Target, an ATPase AAA-type core domain-containing protein from Pseudomonas: MTIPTPRSCLVHGPQGCGKTTNSKAIAKALGLAHVLDSWTPGQATPLLNTLVLTNAFEPNWHFKGRVLSFDQAMQLVDQQVAQP

Starting antibody Fv (heavy chain H: and light chain L:, each numbered sequentially; target residues take no prefix): VH: EVQLVQSGAEVKKPGSSVKVSCKASGGTSDLLVQSWVRQAPGQGLEWMGGILTFLGSVNYAQKFQGRVTITADESTSTAYMELSSLRSEDTAVYYCARRPLLSGKNEQSWGQGTLVTVSS VL: NFMLTQPHSVSESPGKTVTISCTRSSGSISSKAMYWYQQRPGSAPTTVIYRNSNRPSGVPDRFSGSIDSSSNSASLTISGLKTEDEADYYCQSSGLSFLNMVFGGGTKLTVL

Computed backbone of the complex, before any changes:
Amino acid sequence: MTIPTPRSCLVHGPQGCGKTTNSKAIAKALGLAHVLDSWTPGQATPLLNTLVLTNAFEPNWHFKGRVLSFDQAMQLVDQQVAQP
Amino acid sequence: EVQLVQSGAEVKKPGSSVKVSCKASGGTSDLLVQSWVRQAPGQGLEWMGGILTFLGSVNYAQKFQGRVTITADESTSTAYMELSSLRSEDTAVYYCARRPLLSGKNEQSWGQGTLVTVSS
Amino acid sequence: NFMLTQPHSVSESPGKTVTISCTRSSGSISSKAMYWYQQRPGSAPTTVIYRNSNRPSGVPDRFSGSIDSSSNSASLTISGLKTEDEADYYCQSSGLSFLNMVFGGGTKLTVL
């Protein structure tokens, strides 16, 4: 059985907001296997299965609106319940 | 308010597949969970799976692993559920449901249901 | 993984009050928001309670929801029962992922 590979998601927020610290929790909440930290416009754009973290946000149609602010991403994390 | 309209009833033979559609209108949230829930005659509600339509991340109930595929088409605001290797016990009404994740109003919106009858 | 358990049926007379319980098998009832659905025969479910105790627009205030941590259960209470309240009622919470839904087995309410 193959599970469909999700699209990549860009999460943006200012430096020091907690993106790196919370990256594993955000990736888990979104069902993404990989993290690309410190992404800037001009770098390769992973299309699949990757949480992309950036301090800057510019419209990036490569992500086709699959963009969250850090605050939005953390609201989804807060809806998850960790199970021992 | 979101309105969910599902495809029409189907009669299927054992061993075949069915694909049910669920088209949304009136809503604008991109960050939502779309779920598929079925109800066999005289039985309760049974969750089959859900999709984060924003990214296509899916989770399926273990009972349906290997037989169910849930997809979404952003361009048409339509979600799909395909169930393969049909058996008579798959006869049920299949519902789609939607929950916005970040709105202050987190109620489920439900489609009208699609009766799938599996008979020899 | 956890289960939500509801009584199979309840009945009560018009004008009276009924309470339908929903007990969680493991983990705290308070860890996830509880939803309640009404389903009349031949119809899709409709939401009567969301996030433990809130009523959607159009749902009468005689419907109320509550959480009891000591019994690890949620309750739907319907006061001033009307014959139109006769339906099946389901509780539901998310599972370990917000993609999952966990349903109770449903309760048939008869108004006699």

Every structure and effect described here comes from computational prediction, not measurement.

## Step 1: CDR-L1 and L3

What does L:S31→D / L:K32→T / L:L96→I do to the starting design?

Result: The predicted effect is negative. L:I96 settles against Q83 and H:F54 gains a backbone hydrogen bond to R7, but L:T32 loses the lysine's faint contact with Q80 and V81, and L:D31 only grazes Q79. These small shifts do not clearly explain the decline. The starting design remains the current lead.

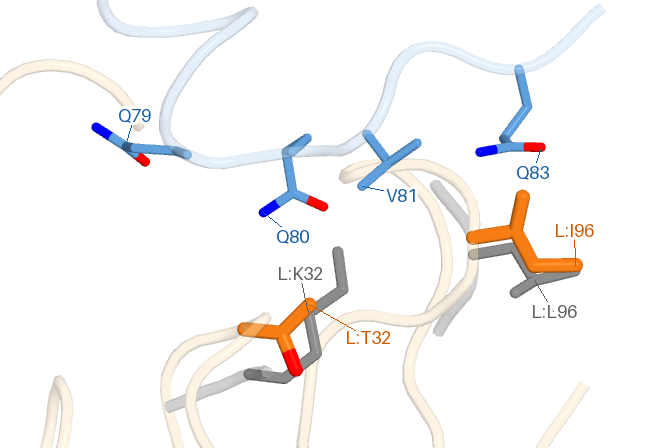
L:K32→T / L:L96→I, with old side chains in gray, new ones in orange and target residues Q79, Q80, V81 and Q83 in blue. Here and below, any dashes link polar atoms that lie close in one sampled model; only those that persist from model to model count as bonds in the text.

## Step 2: Both CDR3 loops

How does H:L101→Y / L:L96→T / L:F98→V fare?

Result: The predicted effect is strongly negative, and the antibody cannot be placed reliably. In the current lead, H:L101 rests on L76 and hydrogen-bonds to Q79 through its backbone, while L:F98 covers A29 and Q80. Enlarging one and shrinking the other may spoil that fit.

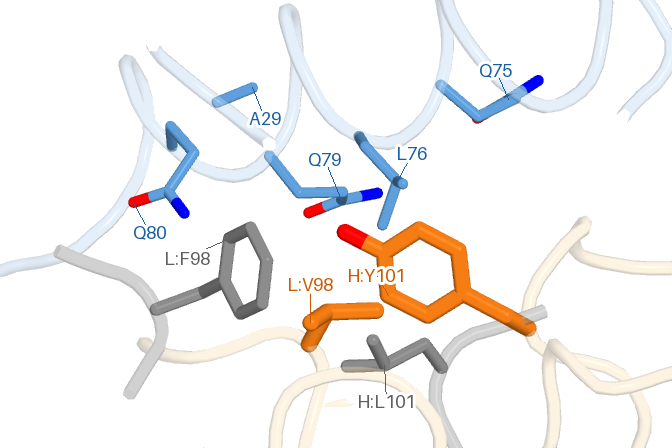
H:L101→Y / L:F98→V near A29, L76, Q79 and Q80.

## Step 3: The CDR-H2 tip

What follows from H:F54→M / H:L55→A?

Result: A large negative effect is predicted, with no dependable binding mode. H:F54 normally lies against C9, R66 and L68, and H:L55 against C9, L30, L32 and R66. Removing the ring and most of the leucine side chain probably leaves this largely nonpolar patch poorly covered.

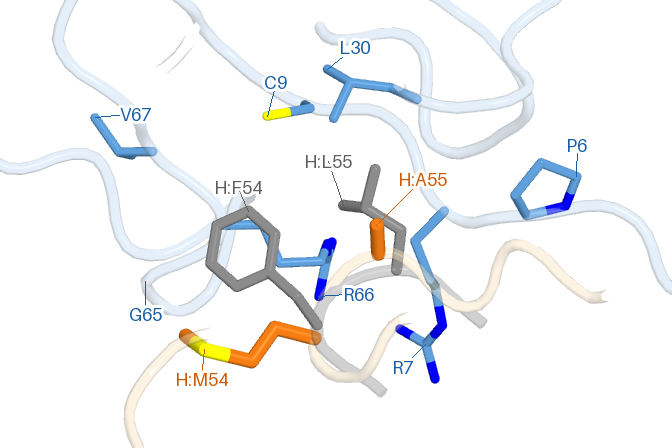
H:F54→M / H:L55→A overlaid on the earlier pose, near R7, C9, L30 and R66.

## Step 4: Valine and asparagine

Does H:L55→V / H:S57→N help?

Result: No, the predicted effect is strongly negative, and the docking is uncertain. Valine has less reach than leucine toward C9 and L30, and asparagine may not reproduce serine's hydrogen bond to the L30 backbone. The paired mutations leave the cause unresolved.

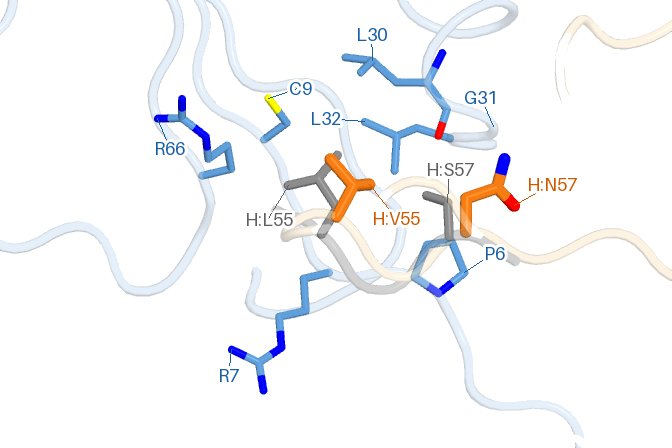
H:L55→V / H:S57→N beside R7, C9, L30 and G31.

## Step 5: Across the heavy loops

What happens with H:L31→Q / H:V58→L / H:R99→Y?

Result: The prediction is strongly negative and yields no trustworthy complex. H:L31, in CDR-H1, sits against L76, which polar glutamine may suit less well. H:V58 and H:R99 only brush I3 and Q79 respectively, though their replacements could also contribute.

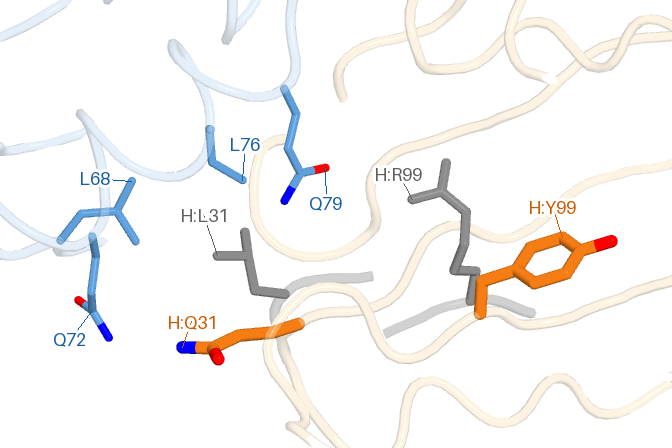
H:L31→Q / H:R99→Y superimposed on the earlier pose, with L68, Q72, L76 and Q79.

## Step 6: Glycine and proline

How do the CDR3 loops respond to H:L102→G / L:F98→P?

Result: The predicted effect is large and negative, leaving the binding geometry unsettled. The mutations remove the leucine lying along helix residues Q72 and Q75 and the ring over A29 and Q80. Flexible glycine and rigid proline may also reshape their loops.

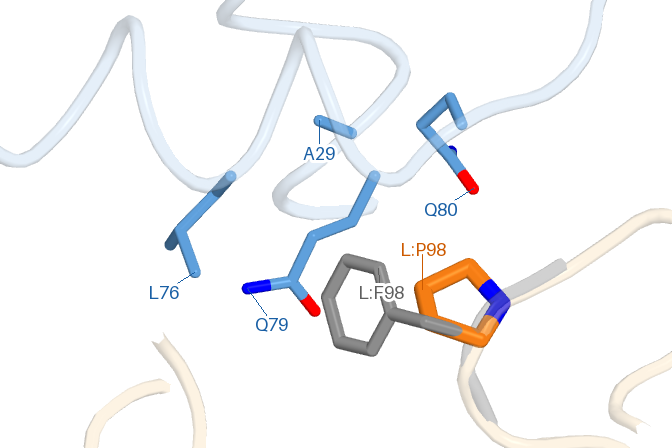
L:F98→P laid over the earlier pose, beside A29, L76, Q79 and Q80.

## Step 7: Valines and an aspartate

What comes of H:L31→V / H:L55→V / L:L96→D?

Result: The predicted effect is positive, and this variant becomes the current lead. L:D96 forms a salt bridge with K28, where leucine only skimmed Q80. H:V31 still meets L76. H:V55 keeps the backbone hydrogen bond with R7 but trades leucine's broader packing for P6. Elsewhere, H:S57 adds contact with P6 and G31, and H:R99 hydrogen-bonds to Q79.

The charge pair is a plausible contributor, though it is not isolated. H:L55→V also appears in step 4, so the accompanying mutations evidently matter.

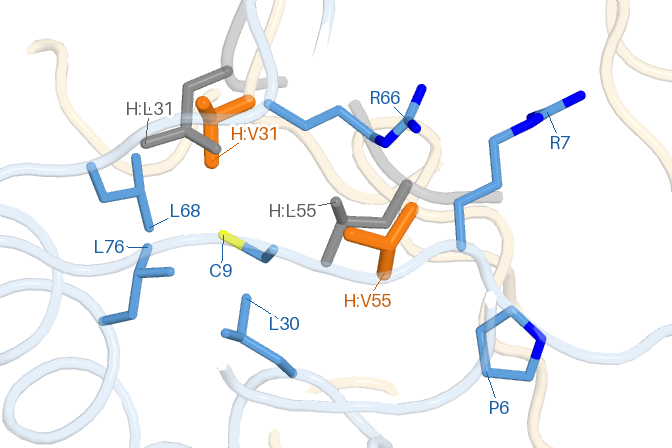
H:L31→V / H:L55→V with P6, R7, L30 and L76.

## Step 8: Glutamate and threonine

Does the current lead benefit from H:S57→E / H:L101→T?

Result: No, a strongly negative effect is predicted. H:E57 retains G31 but loses P6 and the hydrogen bond to L30. H:T101 still meets L76 and Q79, without the backbone hydrogen bond to Q79. New contact between L:F98 and L76 apparently cannot offset these losses and the added polarity.

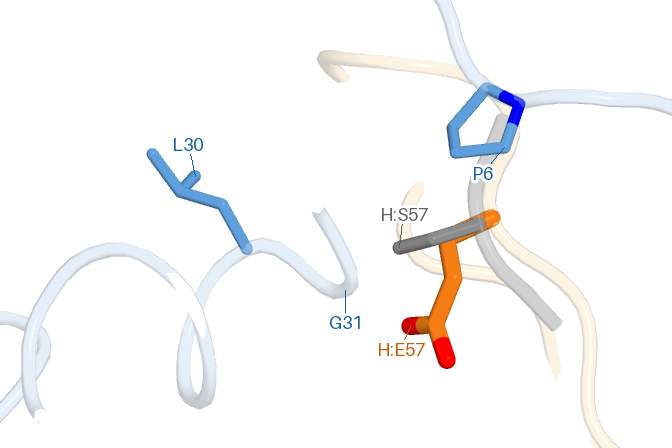
H:S57→E next to P6, L30 and G31.

## Step 9: Basic side chains

What is the effect of H:V55→K / L:A33→I / L:D96→R?

Result: It is predicted to be strongly negative, with no reliable placement. Arginine replaces K28's acidic partner with a like charge, and lysine brings another near R7. Repulsion is a reasonable explanation, although extra bulk at L:33, near V81 and A82, may also matter.

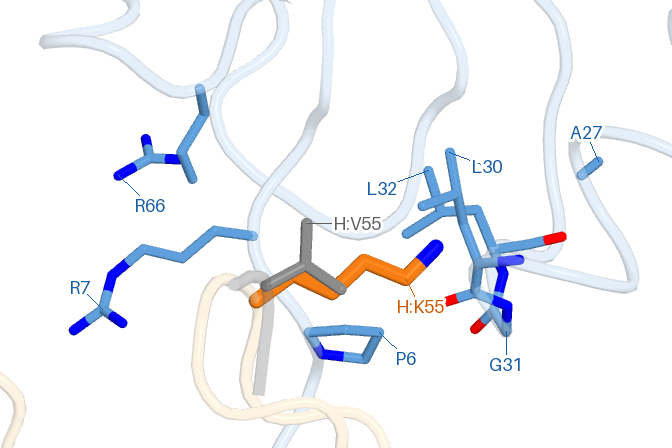
H:V55→K overlaid on the earlier pose, among P6, R7, L30 and R66.

## Step 10: Histidine and proline

Where does H:L102→H / L:D96→P take the design?

Result: The predicted effect is strongly negative, and no convincing complex emerges. Proline cannot keep the K28 salt bridge, and the flat, polar histidine may fit Q72, Q75 and L76 less well than leucine does.

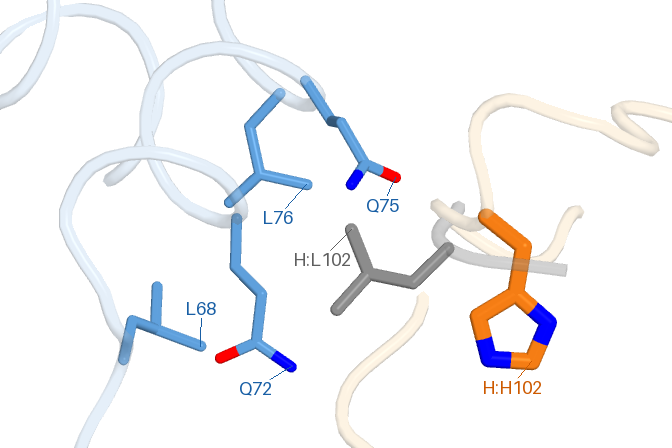
H:L102→H placed on the earlier pose, facing L68, Q72, Q75 and L76.

## Step 11: A pair of tyrosines

What does H:G56→Y / L:A33→Y do in CDR-H2 and CDR-L1?

Result: A positive effect is predicted, and both mutations join the current lead. The small original residues hardly reach the target, whereas H:Y56 lies against R7 and L:Y33 against A82. H:V58 now meets P4, while L:S31 and L:K32 hydrogen-bond to the backbones of A82 and Q80 respectively. The wider footprint seems to outweigh the packing lost by H:V55 on P6 and by H:S57 on P6 and G31.

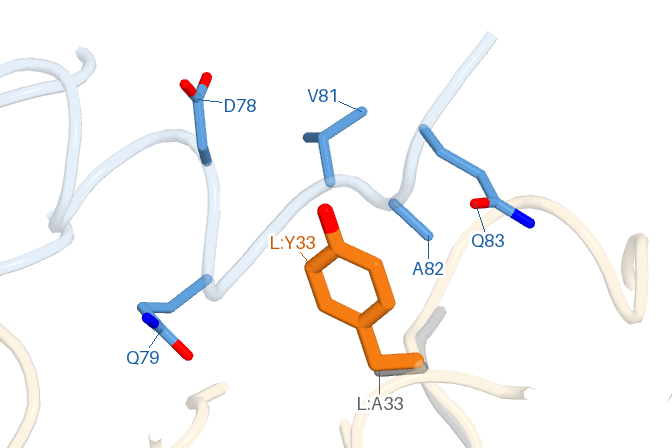
L:A33→Y alongside Q79, V81, A82 and Q83.

## Step 12: CDR-H3 and L1

How does H:L102→E / L:K32→F / L:Y33→F compare?

Result: Its predicted effect is strongly negative. L:F33 spreads over Q79 through A82, but H:E102 disengages from the helix and L:F32 loses the hydrogen bond to Q80. The antibody shifts, costing CDR-H2 contacts with C9, R7 and L30. Better local packing apparently comes at the expense of the overall fit.

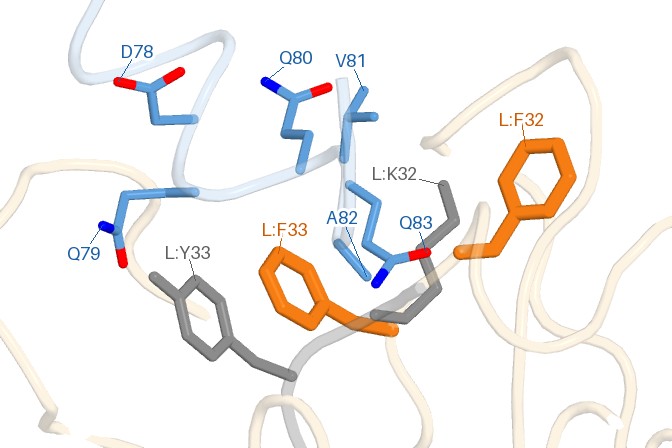
L:K32→F / L:Y33→F along target residues D78 through Q83.

## Step 13: CDR-H2 and H3

Does H:S57→F / H:V58→I / H:S103→T help?

Result: Yes, the predicted effect is positive, and all three enter the current lead. H:F57 exchanges serine's hydrogen bond for packing against L30 and G31, and H:V55 also reaches L30. H:I58 stays on P4, while H:103 makes no lasting contact before or after. Together with steps 4 and 8, this suggests that H:57 accepts nonpolar bulk better than a larger polar group, though no variant isolates it.

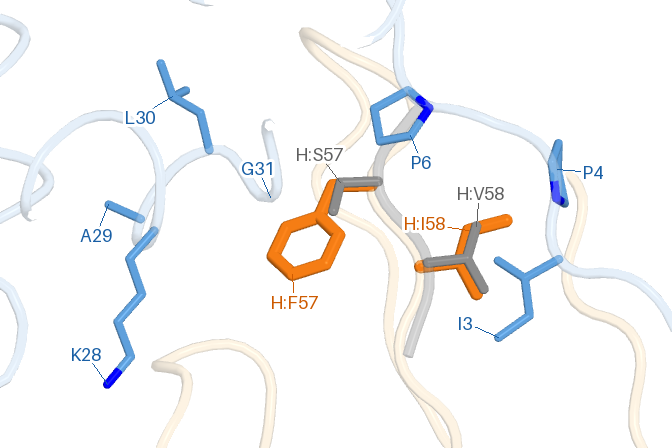
H:S57→F / H:V58→I with P4, P6, L30 and G31.

## Step 14: Isoleucines in CDR-H2

What changes with H:L52→I / H:F54→I?

Result: The predicted effect is large and negative, and the antibody's position becomes uncertain. In the current lead, H:L52 meets L30, and H:F54 meets R66 and L68. Isoleucine is also hydrophobic, so side-chain shape probably matters here.

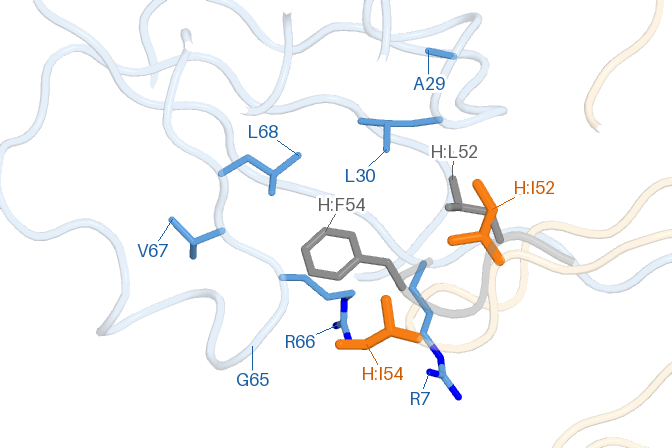
H:L52→I / H:F54→I superimposed on the earlier pose, near L30, R66 and L68.

## Step 15: Redistributing aromatic rings

How does H:T53→Y / H:R99→Y / L:F98→I turn out?

Result: The predicted effect is negative, so the current lead stands. Neither tyrosine engages the target steadily, and the hydrogen bond from H:R99 to Q79 disappears. L:I98 only grazes K28 through G31, where phenylalanine covered A29, Q79 and Q80. H:V55 and H:F57 also lose their packing with L30, and H:L101 with Q79, suggesting a general loosening.

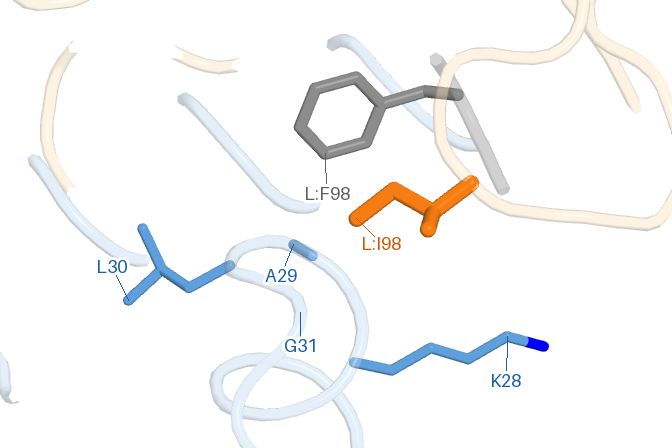
L:F98→I near K28, A29, L30 and G31, with the old binder laid onto the new pose.

## What the target wants

The best design is that of step 13, which also carries the mutations of steps 7 and 11. Relative to the start, the predicted effect is strongly positive, and the interface is modelled with confidence.

Final sequence: VH: EVQLVQSGAEVKKPGSSVKVSCKASGGTSDVLVQSWVRQAPGQGLEWMGGILTFVYFINYAQKFQGRVTITADESTSTAYMELSSLRSEDTAVYYCARRPLLTGKNEQSWGQGTLVTVSS VL: NFMLTQPHSVSESPGKTVTISCTRSSGSISSKYMYWYQQRPGSAPTTVIYRNSNRPSGVPDRFSGSIDSSSNSASLTISGLKTEDEADYYCQSSGDSFLNMVFGGGTKLTVL

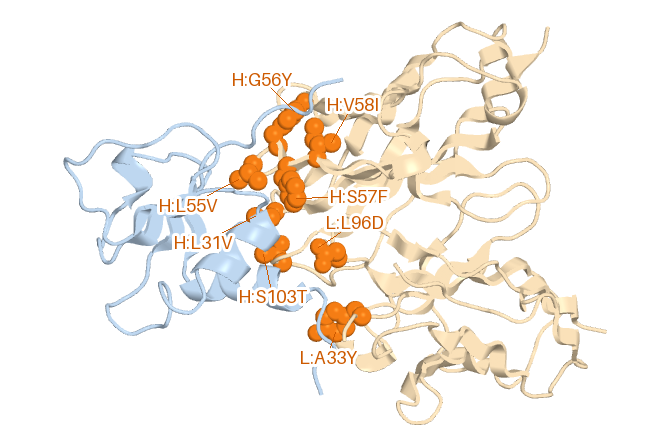
The final complex, with the target in pale blue, the binder in pale orange and side chains that differ from the start as orange spheres.

The predictions favor a hydrophobic, aromatic CDR-H2: H:L52, H:V55 and H:F57 around L30, H:F54 on R66 and L68, H:Y56 on P4 and R7, and H:I58 on P4. The helix from Q72 to Q79 suits aliphatic side chains at H:31, H:101 and H:102. In the light chain, rings are favored at L:98, over A29, Q79 and Q80, and at L:33, where tyrosine meets A82 and hydrogen-bonds to the Q83 backbone.

Polar partners complete the modelled interface. L:D96 pairs with K28, framework residue H:E74 pairs with R7, H:R99 hydrogen-bonds to Q79, and the H:V55 backbone hydrogen-bonds to that of R7.

The predictions disfavor removing the rings at H:54 or L:98, replacing the CDR-H3 leucines with polar residues or glycine, and placing positive charge at H:55 or L:96. Because every step combines mutations, these preferences for individual positions remain inferences.